# Antibody Fv variants against P56860

The site on this target, the protein with UniProt accession P56860, poses a problem of mixed chemistry. Its mostly helical surface sets acidic side chains and an arginine among alanines, prolines and a phenylalanine. A binder has to cover the nonpolar parts while compensating any charged group that it takes out of water. All structures and effects on binding described here come from computation, not experiment.

Target sequence: MMTAEVRTPEQGGGPLTTEPRAPRSAPGHADASAPAFGPETDPRDIIRWALAAHPDLLMPSAFNLNGVVLLDLAAQAGYRGEVVFVDTGYHFPETLATRDRLESRYPELTFVTLNAGASPDDGQTPPDLYASDPDACCAARKVDPLQRYLKEQGPSALLNARSRDQASTRADIPFVEEGGARRRVNPLAHWTREQLEAYAAEHDLPVNPLYFDGFLSIGCWPCTRAVKPGEDARAGRWAGKGKTECGLWQGENKL

Starting antibody Fv: VH: QVQLVQSGAEVKKPGASVKLSCKASGYTFTYYYINWVRQAPGKGLEWIAHIQPWGGSTYYNEKFKGRATLTADKSTSTAYMQLSSLRSEDTAVYFCARDHVYYGMDVWGQGTTVTVSS VL: DIVMTQSPSSLSASVGDRVTITCKASQDIKNYVAWYQQKPGKAPKALIYAASSLQSGVPDRFTGSGSGTDFTLTISSLQPEDFADYFCQQYWSYPYTFGGGTKVEIK

Predicted structure:
């Protein structure tokens, strides 16, 4: 039996382009409107639509559970583009190993690592900024490198792994978010943590082993702890700092 | 302390099945993968499969797929491997070993000898 | 499957000698190599992970090095308890595979 309805022409699952880094114009089709997606829509159908509408689609990832599940679904749906990861210099060894295991498993994808002046000793970023000014630390080591790359590449849309179940700050995330520099596509918007966990186990996905240790949202080691039972999945991020989101999803630089 | 204690020696005839156990103690069982590795007499080490007890995720060496089945019981902190359709070539010492991916297989069980003969 | 070619297959040495064992992977495996020691009738004991990182409780006379395809385990001054079999293992991709082993014997 055929899967859920596909409303846009397929462009195929191959690489987006080998052209030079010239800025891309708007999508080449007159009607860029997203179909009416619902809670039961297969994320792969959303990804196939996004690929057809945005051949220059890019996928940023920190390789948390959501990101790993999205990567697998995207590969199945024909994504052959870049998976963009920012090495802040403060990632857990387990996170870097997860990136490497994903690279080994998906040779059809291009893994791009952006180096953010990764050492506290690079002469650009003050030591221990993560403790004294975490917003400035995230700006320097994560937000700025990614924004420079996105400006250079000029994608018309991003494929993001956010879901409404991750945190109260994400409760209203749509499947397709308009506005800002580019469209943002959230194929997992309506998936629950339990659905993500079940999918990862069924497909034997290379999940960051810290997740099994109770690290339900994994960032840089100075700003990440295991969550306590009953806490929000992101409660371990910037504990005691008053910060709940990275600047990547906020303001005029919103991804 | 951290331990993996394995079940006792088994003698089986060709065509039979065997189910081996590996009981973990001294750490949180669901945090680590459990690997199964065998060593035939006088031979090297051969990886069979692993399981993540947290969600039951498994991966099998293709050589053993269809014959080996890994399970884990979180309530008793015990991993199991069943190997079916035994042959004389399956005569070996079978080890379990935990790993946290990046850090390799850091703790091993004492091994279980399985002898397959008519 | 990634083949780990380990050499030598055996060697004889005296207490105090420097011993070097090599392992060559059939493809680039970055630093995803572990080293194990095994004595007769016993389980393997972990020595090294990530090519060069020492497992807890392992003496610092054991040194791992290399990346990519070529890896080395060095025992800087062999002790009586070091006479054993040694195995490398890759864990870059499934299936995980081991080298053929090196028997280190007393001269």
């Amino acid at each position: 039996m055929m899967t859920a309805e596909v409303r846009t022409p397929e462009q195929g699952g191959g690489p987006l382009t080998t052209e030079p880094r010239a800025p891309r114009s708007a999508p080449g089709h007159a009607d860029a409107s997203a179909p009416a997606f619902g809670p039961e829509t297969d994320p792969r159908d959303i990804i196939r639509w996004a690929l057809a509408a945005h051949p220059d689609l890019l996928m940023p990832s920190a390789f948390n559970l959501n990101g790993v599940v999205l990567l697998d679904l995207a590969a199945q749906a024909g994504y052959r583009g870049e998976v963009v990861f920012v090495d802040t210099g403060y990632h857990f060894p387990e996170t870097l190993a997860t990136r490497d295991r994903l690279e080994s498993r998906y040779p059809e994808l291009t893994f791009v690592t952006l180096n953010a002046g990764a050492s506290p000793d690079d002469g650009q970023t003050p030591p221990d900024l993560y403790a004294s000014d975490p917003d400035a630390c995230c700006a320097a080591r994560k937000v700025d490198p990614l924004q420079r790359y996105l400006k250079e590449q000029g994608p018309s849309a991003l494929l993001n792994a956010r879901s409404r179940d991750q945190a109260s700050t994400r409760a209203d995330i749509p499947f397709v978010e308009e506005g800002g520099a580019r469209r943002r596509v959230n194929p997992l918007a309506h998936w629950t943590r339990e659905q993500l966990e079940a999918y990862a186990a069924e497909h034997d996905l290379p999940v960051n082993p810290l997740y099994f240790d109770g690290f339900l949202s994994i960032g840089c080691w100075p700003c990440t702890r295991a969550v306590k039972p009953g806490e929000d999945a992101r409660a371990g991020r910037w504990a005691g700092k008053g910060k709940t989101e990275c600047g990547l999803w906020q303001g005029e630089n919103k991804l | 302390q951290v331990q993996l204690v394995q079940s006792g020696a088994e003698v089986k005839k060709p065509g039979a099945s065997v189910k081996l156990s590996c009981k973990a103690s001294g750490y949180t069982f669901t945090y680590y993968y459990i690997n199964w590795v065998r060593q035939a007499p006088g031979k090297g080490l051969e990886w069979i499969a692993h399981i993540q007890p947290w969600g039951g995720s498994t991966y099998y060496n293709e050589k053993f797929k269809g014959r080996a089945t890994l399970t884990a019981d979180k309530s008793t902190s015990t991993a199991y491997m069943q190997l079916s359709s035994l042959r004389s070539e399956d005569t070996a010492v079978y080890f379990c070993a935990r790993d946290h991916v990046y850090y390799g297989m850091d703790v091993w069980g004492q091994g279980t000898t399985v002898t397959v003969s008519s | 499957d990634i083949v780990m070619t380990q050499s030598p297959s055996s060697l004889s040495a005296s207490v105090g000698d420097r011993v070097t064992i090599t392992c060559k992977a059939s493809q680039d495996i970055k630093n995803y190599v572990a080293w194990y020691q095994q004595k007769p009738g016993k389980a393997p004991k972990a020595l090294i992970y990530a090519a060069s990182s020492l497992q807890s409780g392992v003496p610092d006379r054991f040194t791992g090095s290399g990346s990519g395809t070529d890896f080395t385990l060095t025992i800087s001054s062999l002790q009586p308890e070091d006479f054993a079999d040694y195995f490398c293992q890759q864990y870059w991709s499934y299936p995980y595979t081991f080298g053929g082993g090196t028997k280190v014997e007393i001269k």

Numbering is sequential along each chain. Binder residues are marked heavy or light, and all others belong to the target.

In the starting model, heavy Tyr31, Tyr33, Gln52 and Trp54 gather around target Phe212, while heavy Ser57 and Thr58 hydrogen-bond to target Asp204. CDR-H3 spans from target Pro93 and Glu94 to Pro209 and Asp213. Light Lys30, Tyr32 and Trp92 meet the target around Asp100.

Trial 1. When heavy T58N is introduced into the starting design, predicted binding declines sharply. Heavy Thr58, in CDR-H2, hydrogen-bonds to target Asp204 through its backbone, and the asparagine variant has no reliable placement on the target. Asparagine offers the same backbone groups, so that contact does not explain the loss, though the branched threonine may help hold the local conformation.

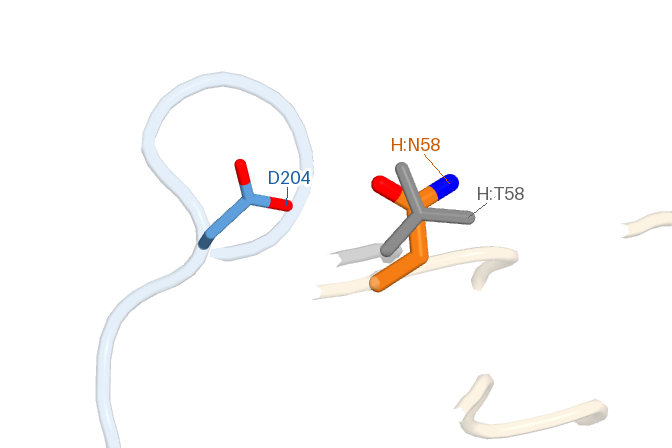
Heavy T58N beside target Asp204, with the old side chain in gray, the new one in orange and the target in blue. These views use one predicted model apiece and draw its polar contacts as dashes; some don't hold up in repeat predictions, and the text doesn't count them.

Trial 2. Heavy V101Q renders the binder much less sticky toward the target in the model. Heavy Val101, in CDR-H3, rests against target Arg101 and Pro209, whereas glutamine leaves the binding arrangement uncertain. A flexible polar amide is probably a poor substitute for nonpolar packing here. The starting design remains the best design so far.

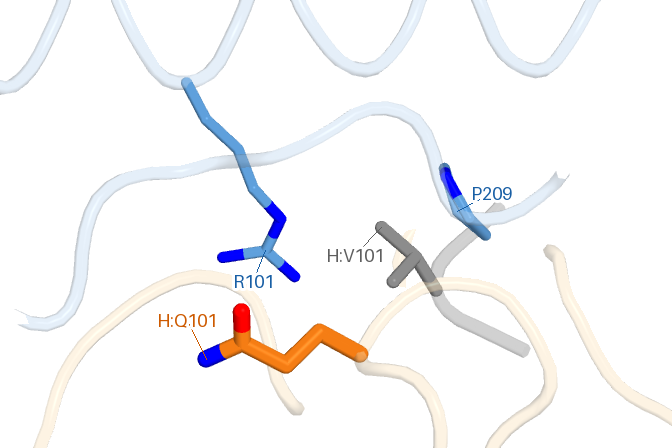
Heavy V101Q with target Arg101 and Pro209.

Trial 3. The effect of heavy V101W on predicted binding is strongly positive. Tryptophan keeps the valine's contact with target Arg101 and exchanges Pro209 for Ala97 as the binder shifts. Heavy Tyr33 gains packing and a hydrogen bond with target Asp204, and heavy Trp54 trades target Tyr211 for Ala201. Heavy Tyr31 leaves target Asp213, and heavy Gln52 leaves target Phe212. The broad indole plausibly suits the surface formed by an alanine and an arginine, although the repositioning may also contribute. The edit is carried forward.

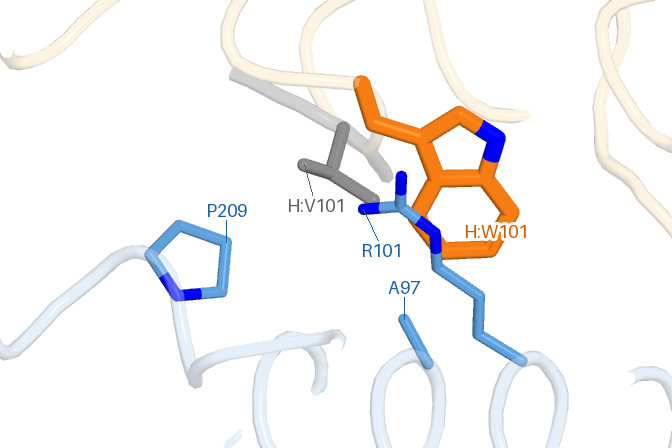
Heavy V101W with target Ala97, Arg101 and Pro209.

Trial 4. Heavy Y31M draws a flag for a large predicted loss of affinity. At this CDR-H1 position, both tyrosine and methionine touch target Phe212. Elsewhere, light Lys30 loses its salt bridges to target Asp100 and Glu103, and heavy His100 leaves target Pro209, while heavy Trp54 and Tyr102 add some packing. A ring may fit against the phenylalanine better than a flexible chain does, but the distant changes blur that reading. Tyrosine stays.

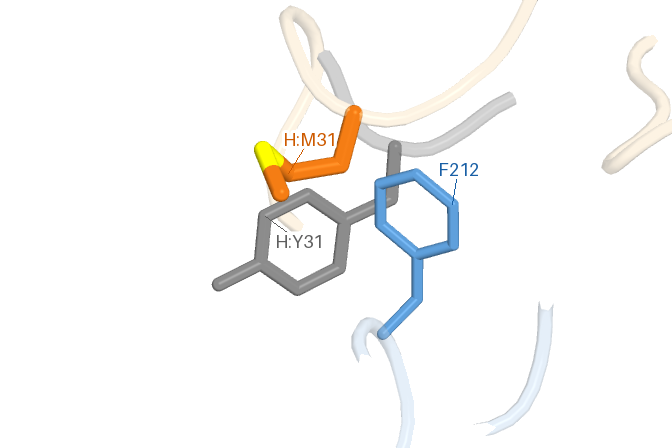
Heavy Y31M with target Phe212.

Trial 5. Against the best design so far, heavy W101F is predicted to underperform by a wide margin. Heavy Trp101 lies against target Ala97 and Arg101, and with phenylalanine the model cannot settle on a complex. Aromatic character alone seems insufficient, which suggests that the size or shape of the indole matters. Tryptophan is retained.

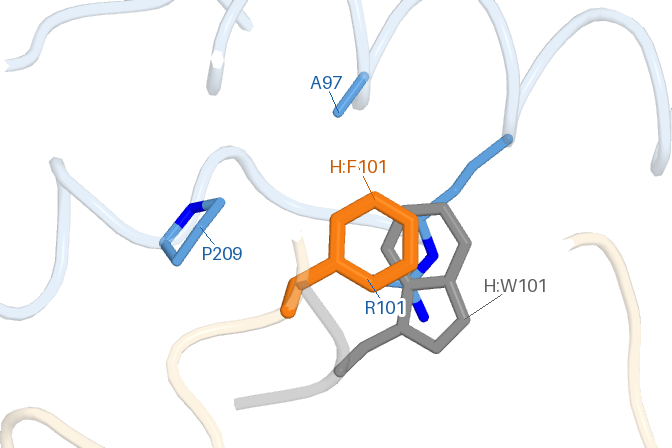
Heavy W101F with target Ala97, Arg101 and Pro209.

Trial 6. When heavy Y31F and heavy H50K are introduced together, predicted binding declines. Heavy Phe31 meets target Phe212 as the tyrosine does, and neither histidine nor lysine at heavy position 50, in CDR-H2, makes a lasting target contact. Heavy Tyr59 gains packing and a hydrogen bond with target Asp204, and heavy Trp54 reaches target Ala198, but light Lys30 loses its salt bridge to target Glu103. The decline cannot be assigned to either edit alone, and neither is kept.

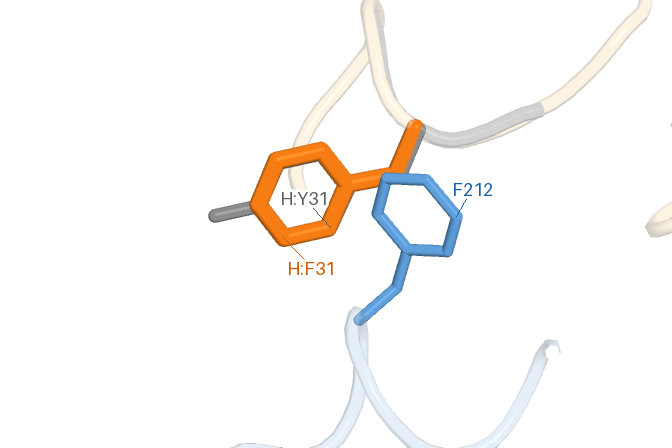
Heavy Y31F with target Phe212.

Trial 7. Heavy Y103N is expected to leave the binder far less sticky toward the target. Heavy Tyr103, in CDR-H3, hydrogen-bonds to target Glu94 and lies against both that residue and Pro209. The asparagine variant yields no trustworthy pose. Its amide can donate a hydrogen bond, but it probably lacks the reach and packing surface of the phenol ring. The edit is dropped.

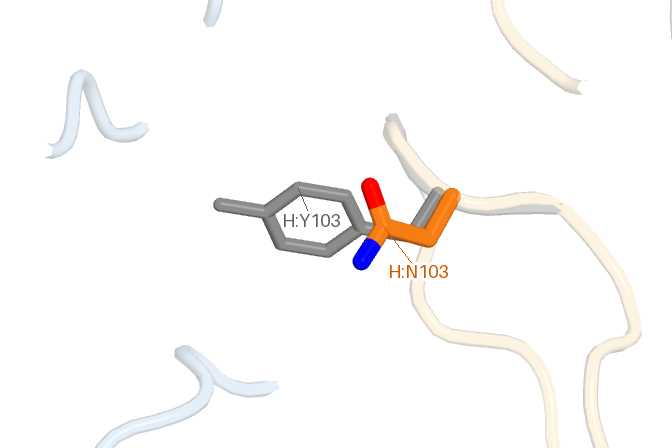
Heavy Y103N, with the old binder laid onto the new pose and no target residue near enough to be drawn.

Trial 8. The joint effect of heavy H50R and heavy H100R on computed binding is strongly positive. Heavy Arg50 forms a salt bridge with target Asp204, where the histidine has no stable contact. In CDR-H3, heavy Arg100 keeps the histidine's packing against target Pro209 and Phe212, and adds a salt bridge to Asp213 and a hydrogen bond to the Pro209 backbone. Heavy Gln52 also engages target Asp204, while light Lys30 loses both its salt bridges. Long cationic side chains appear to suit these two aspartates, though the share of each edit is unknown. Both are carried forward.

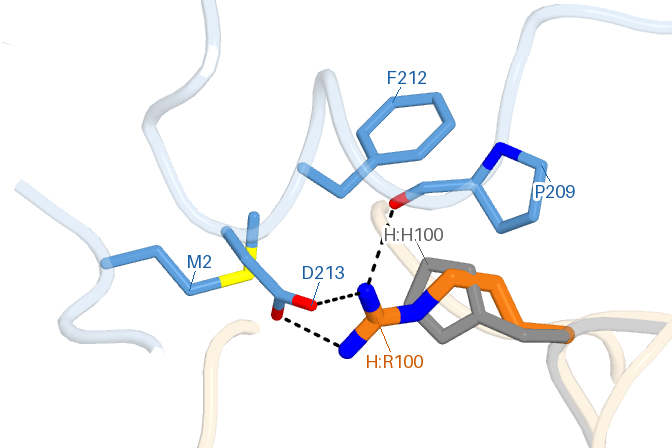
Heavy H100R with target Met2, Pro209, Phe212 and Asp213, the old binder laid onto the new pose.

Trial 9. The flag on heavy Q52D is a steep predicted drop in affinity. Heavy Gln52, in CDR-H2, touches target Asp204 and hydrogen-bonds to it, and the aspartate variant cannot be placed with confidence. The likely cause is that a hydrogen-bond donor gives way to a carboxylate, setting two negative charges close together. The edit is not kept.

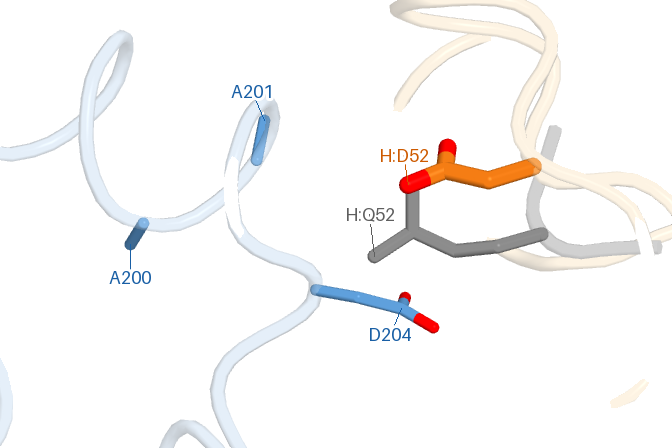
Heavy Q52D with target Ala200, Ala201 and Asp204.

Trial 10. Set against the best design so far, heavy Q52H roughly matches it in predicted binding. Histidine preserves the hydrogen bond to target Asp204 without the glutamine's packing, and heavy Arg100 loses its bond to the backbone of target Pro209. The position seems to tolerate donors of different shapes. With no clear gain, glutamine stays.

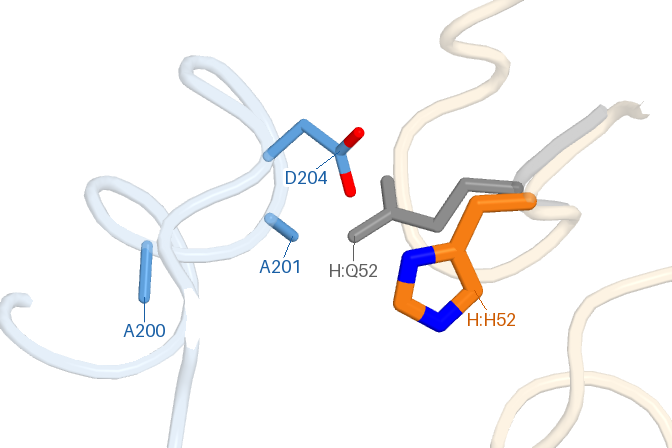
Heavy Q52H with target Ala200, Ala201 and Asp204.

Trial 11. When heavy W101N enters the best design so far, modelled binding falls steeply. The indole covers target Ala97 and Arg101, and no dependable complex emerges with asparagine in its place. As with glutamine at this position, an amide probably supplies too little nonpolar surface. Tryptophan is kept.

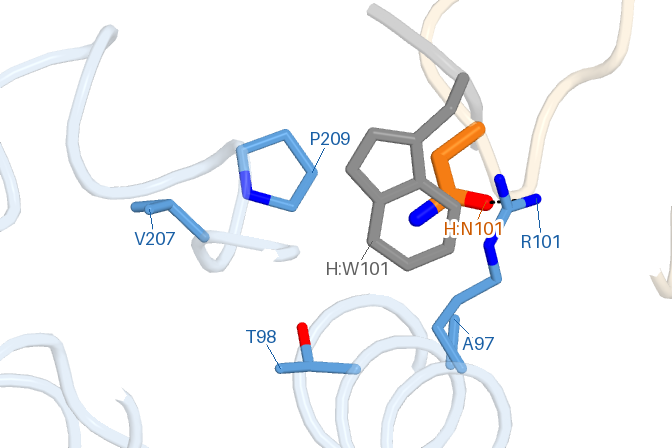
Heavy W101N with target Ala97, Thr98, Arg101, Val207 and Pro209.

Trial 12. Heavy Q52N renders the binder slightly stickier toward the target in the prediction. Asparagine keeps the hydrogen bond to target Asp204, although neither it nor heavy Tyr33 now packs against that residue. The shorter amide may make the same bond with less flexibility to give up, but the contacts do not clearly explain this small gain. The edit is carried forward.

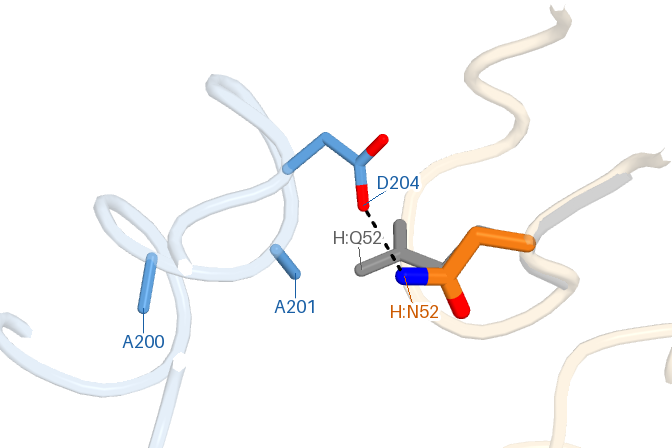
Heavy Q52N with target Ala200, Ala201 and Asp204.

Trial 13. The effect of heavy G55V on predicted binding is strongly negative. Heavy Gly55, in CDR-H2, only grazes target Ala201, whereas valine presses against Ala201 and Glu202. Heavy Tyr33 and Tyr102 gain some packing, but heavy Asn52 loses its hydrogen bond to target Asp204, and heavy Trp54 comes away from target Glu197 and Ala200. The added bulk, or the loss of glycine's backbone freedom, may displace the loop from more useful contacts. Glycine stays.

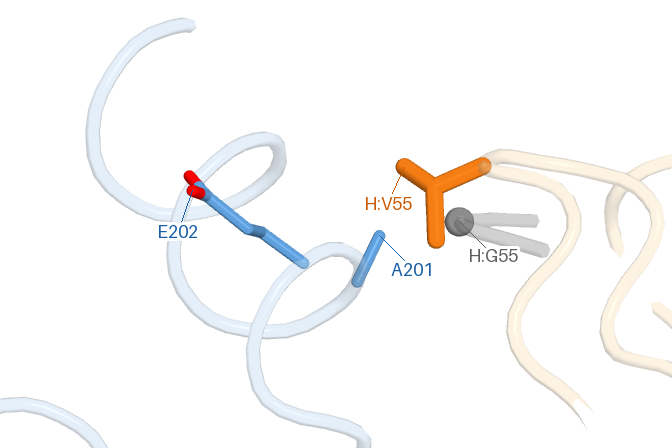
Heavy G55V with target Ala201 and Glu202.

Trial 14. Heavy S57Y is flagged for a large loss of computed affinity. Heavy Ser57, also in CDR-H2, sits against target Asp204 and hydrogen-bonds to it, while the tyrosine variant has no well-defined pose. Tyrosine carries its hydroxyl much farther from the backbone, on a ring that probably does not fit this close approach. Serine is retained.

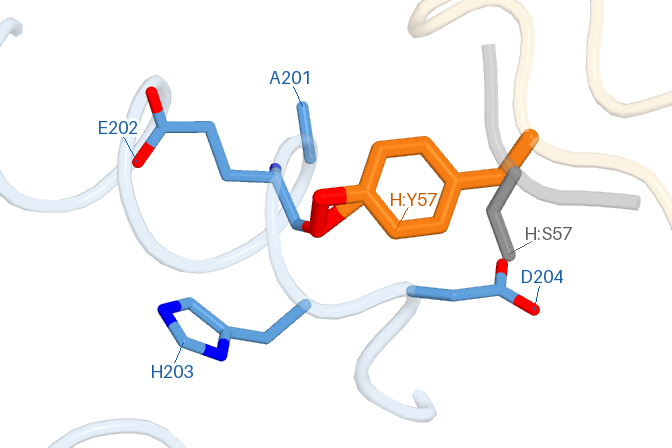
Heavy S57Y with target Ala201, Glu202, His203 and Asp204.

The best design overall is that of trial 12, which carries heavy H50R, Q52N, H100R and V101W with an unchanged light chain. It is predicted to bind far better than the starting design, and its interface is modelled with confidence.

Final antibody Fv: VH: QVQLVQSGAEVKKPGASVKLSCKASGYTFTYYYINWVRQAPGKGLEWIARINPWGGSTYYNEKFKGRATLTADKSTSTAYMQLSSLRSEDTAVYFCARDRWYYGMDVWGQGTTVTVSS VL: DIVMTQSPSSLSASVGDRVTITCKASQDIKNYVAWYQQKPGKAPKALIYAASSLQSGVPDRFTGSGSGTDFTLTISSLQPEDFADYFCQQYWSYPYTFGGGTKVEIK

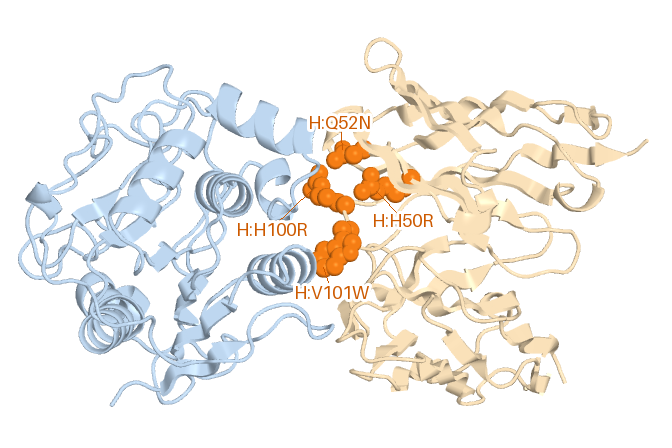
The whole final complex, with the target in pale blue, the binder in pale orange and the side chains that differ from the start as orange spheres.

For this target, the predictions favor donors and positive charge at the aspartates, flanked by aromatic packing. Target Asp204 takes hydrogen bonds from heavy Tyr33, Asn52 and Ser57 and a salt bridge from heavy Arg50, while target Asp213 pairs with heavy Arg100. The two arginines are supported only as a pair. Heavy position 52 accepts glutamine or histidine, with a slight preference for asparagine.

For packing, the predictions favor heavy Trp101 over target Ala97 and Arg101, heavy Tyr103 at target Glu94 and Pro209, and heavy Tyr31 against target Phe212. Heavy Trp54 and Tyr102 and the light residues around target Asp100 also form part of the modelled interface, although no edit tests them. The predictions argue against an amide or phenylalanine at heavy 101, asparagine at heavy 103, methionine at heavy 31 and negative charge at heavy 52. They also favor keeping heavy Thr58 and avoiding bulk at heavy Gly55 and Ser57, where CDR-H2 runs close to the target.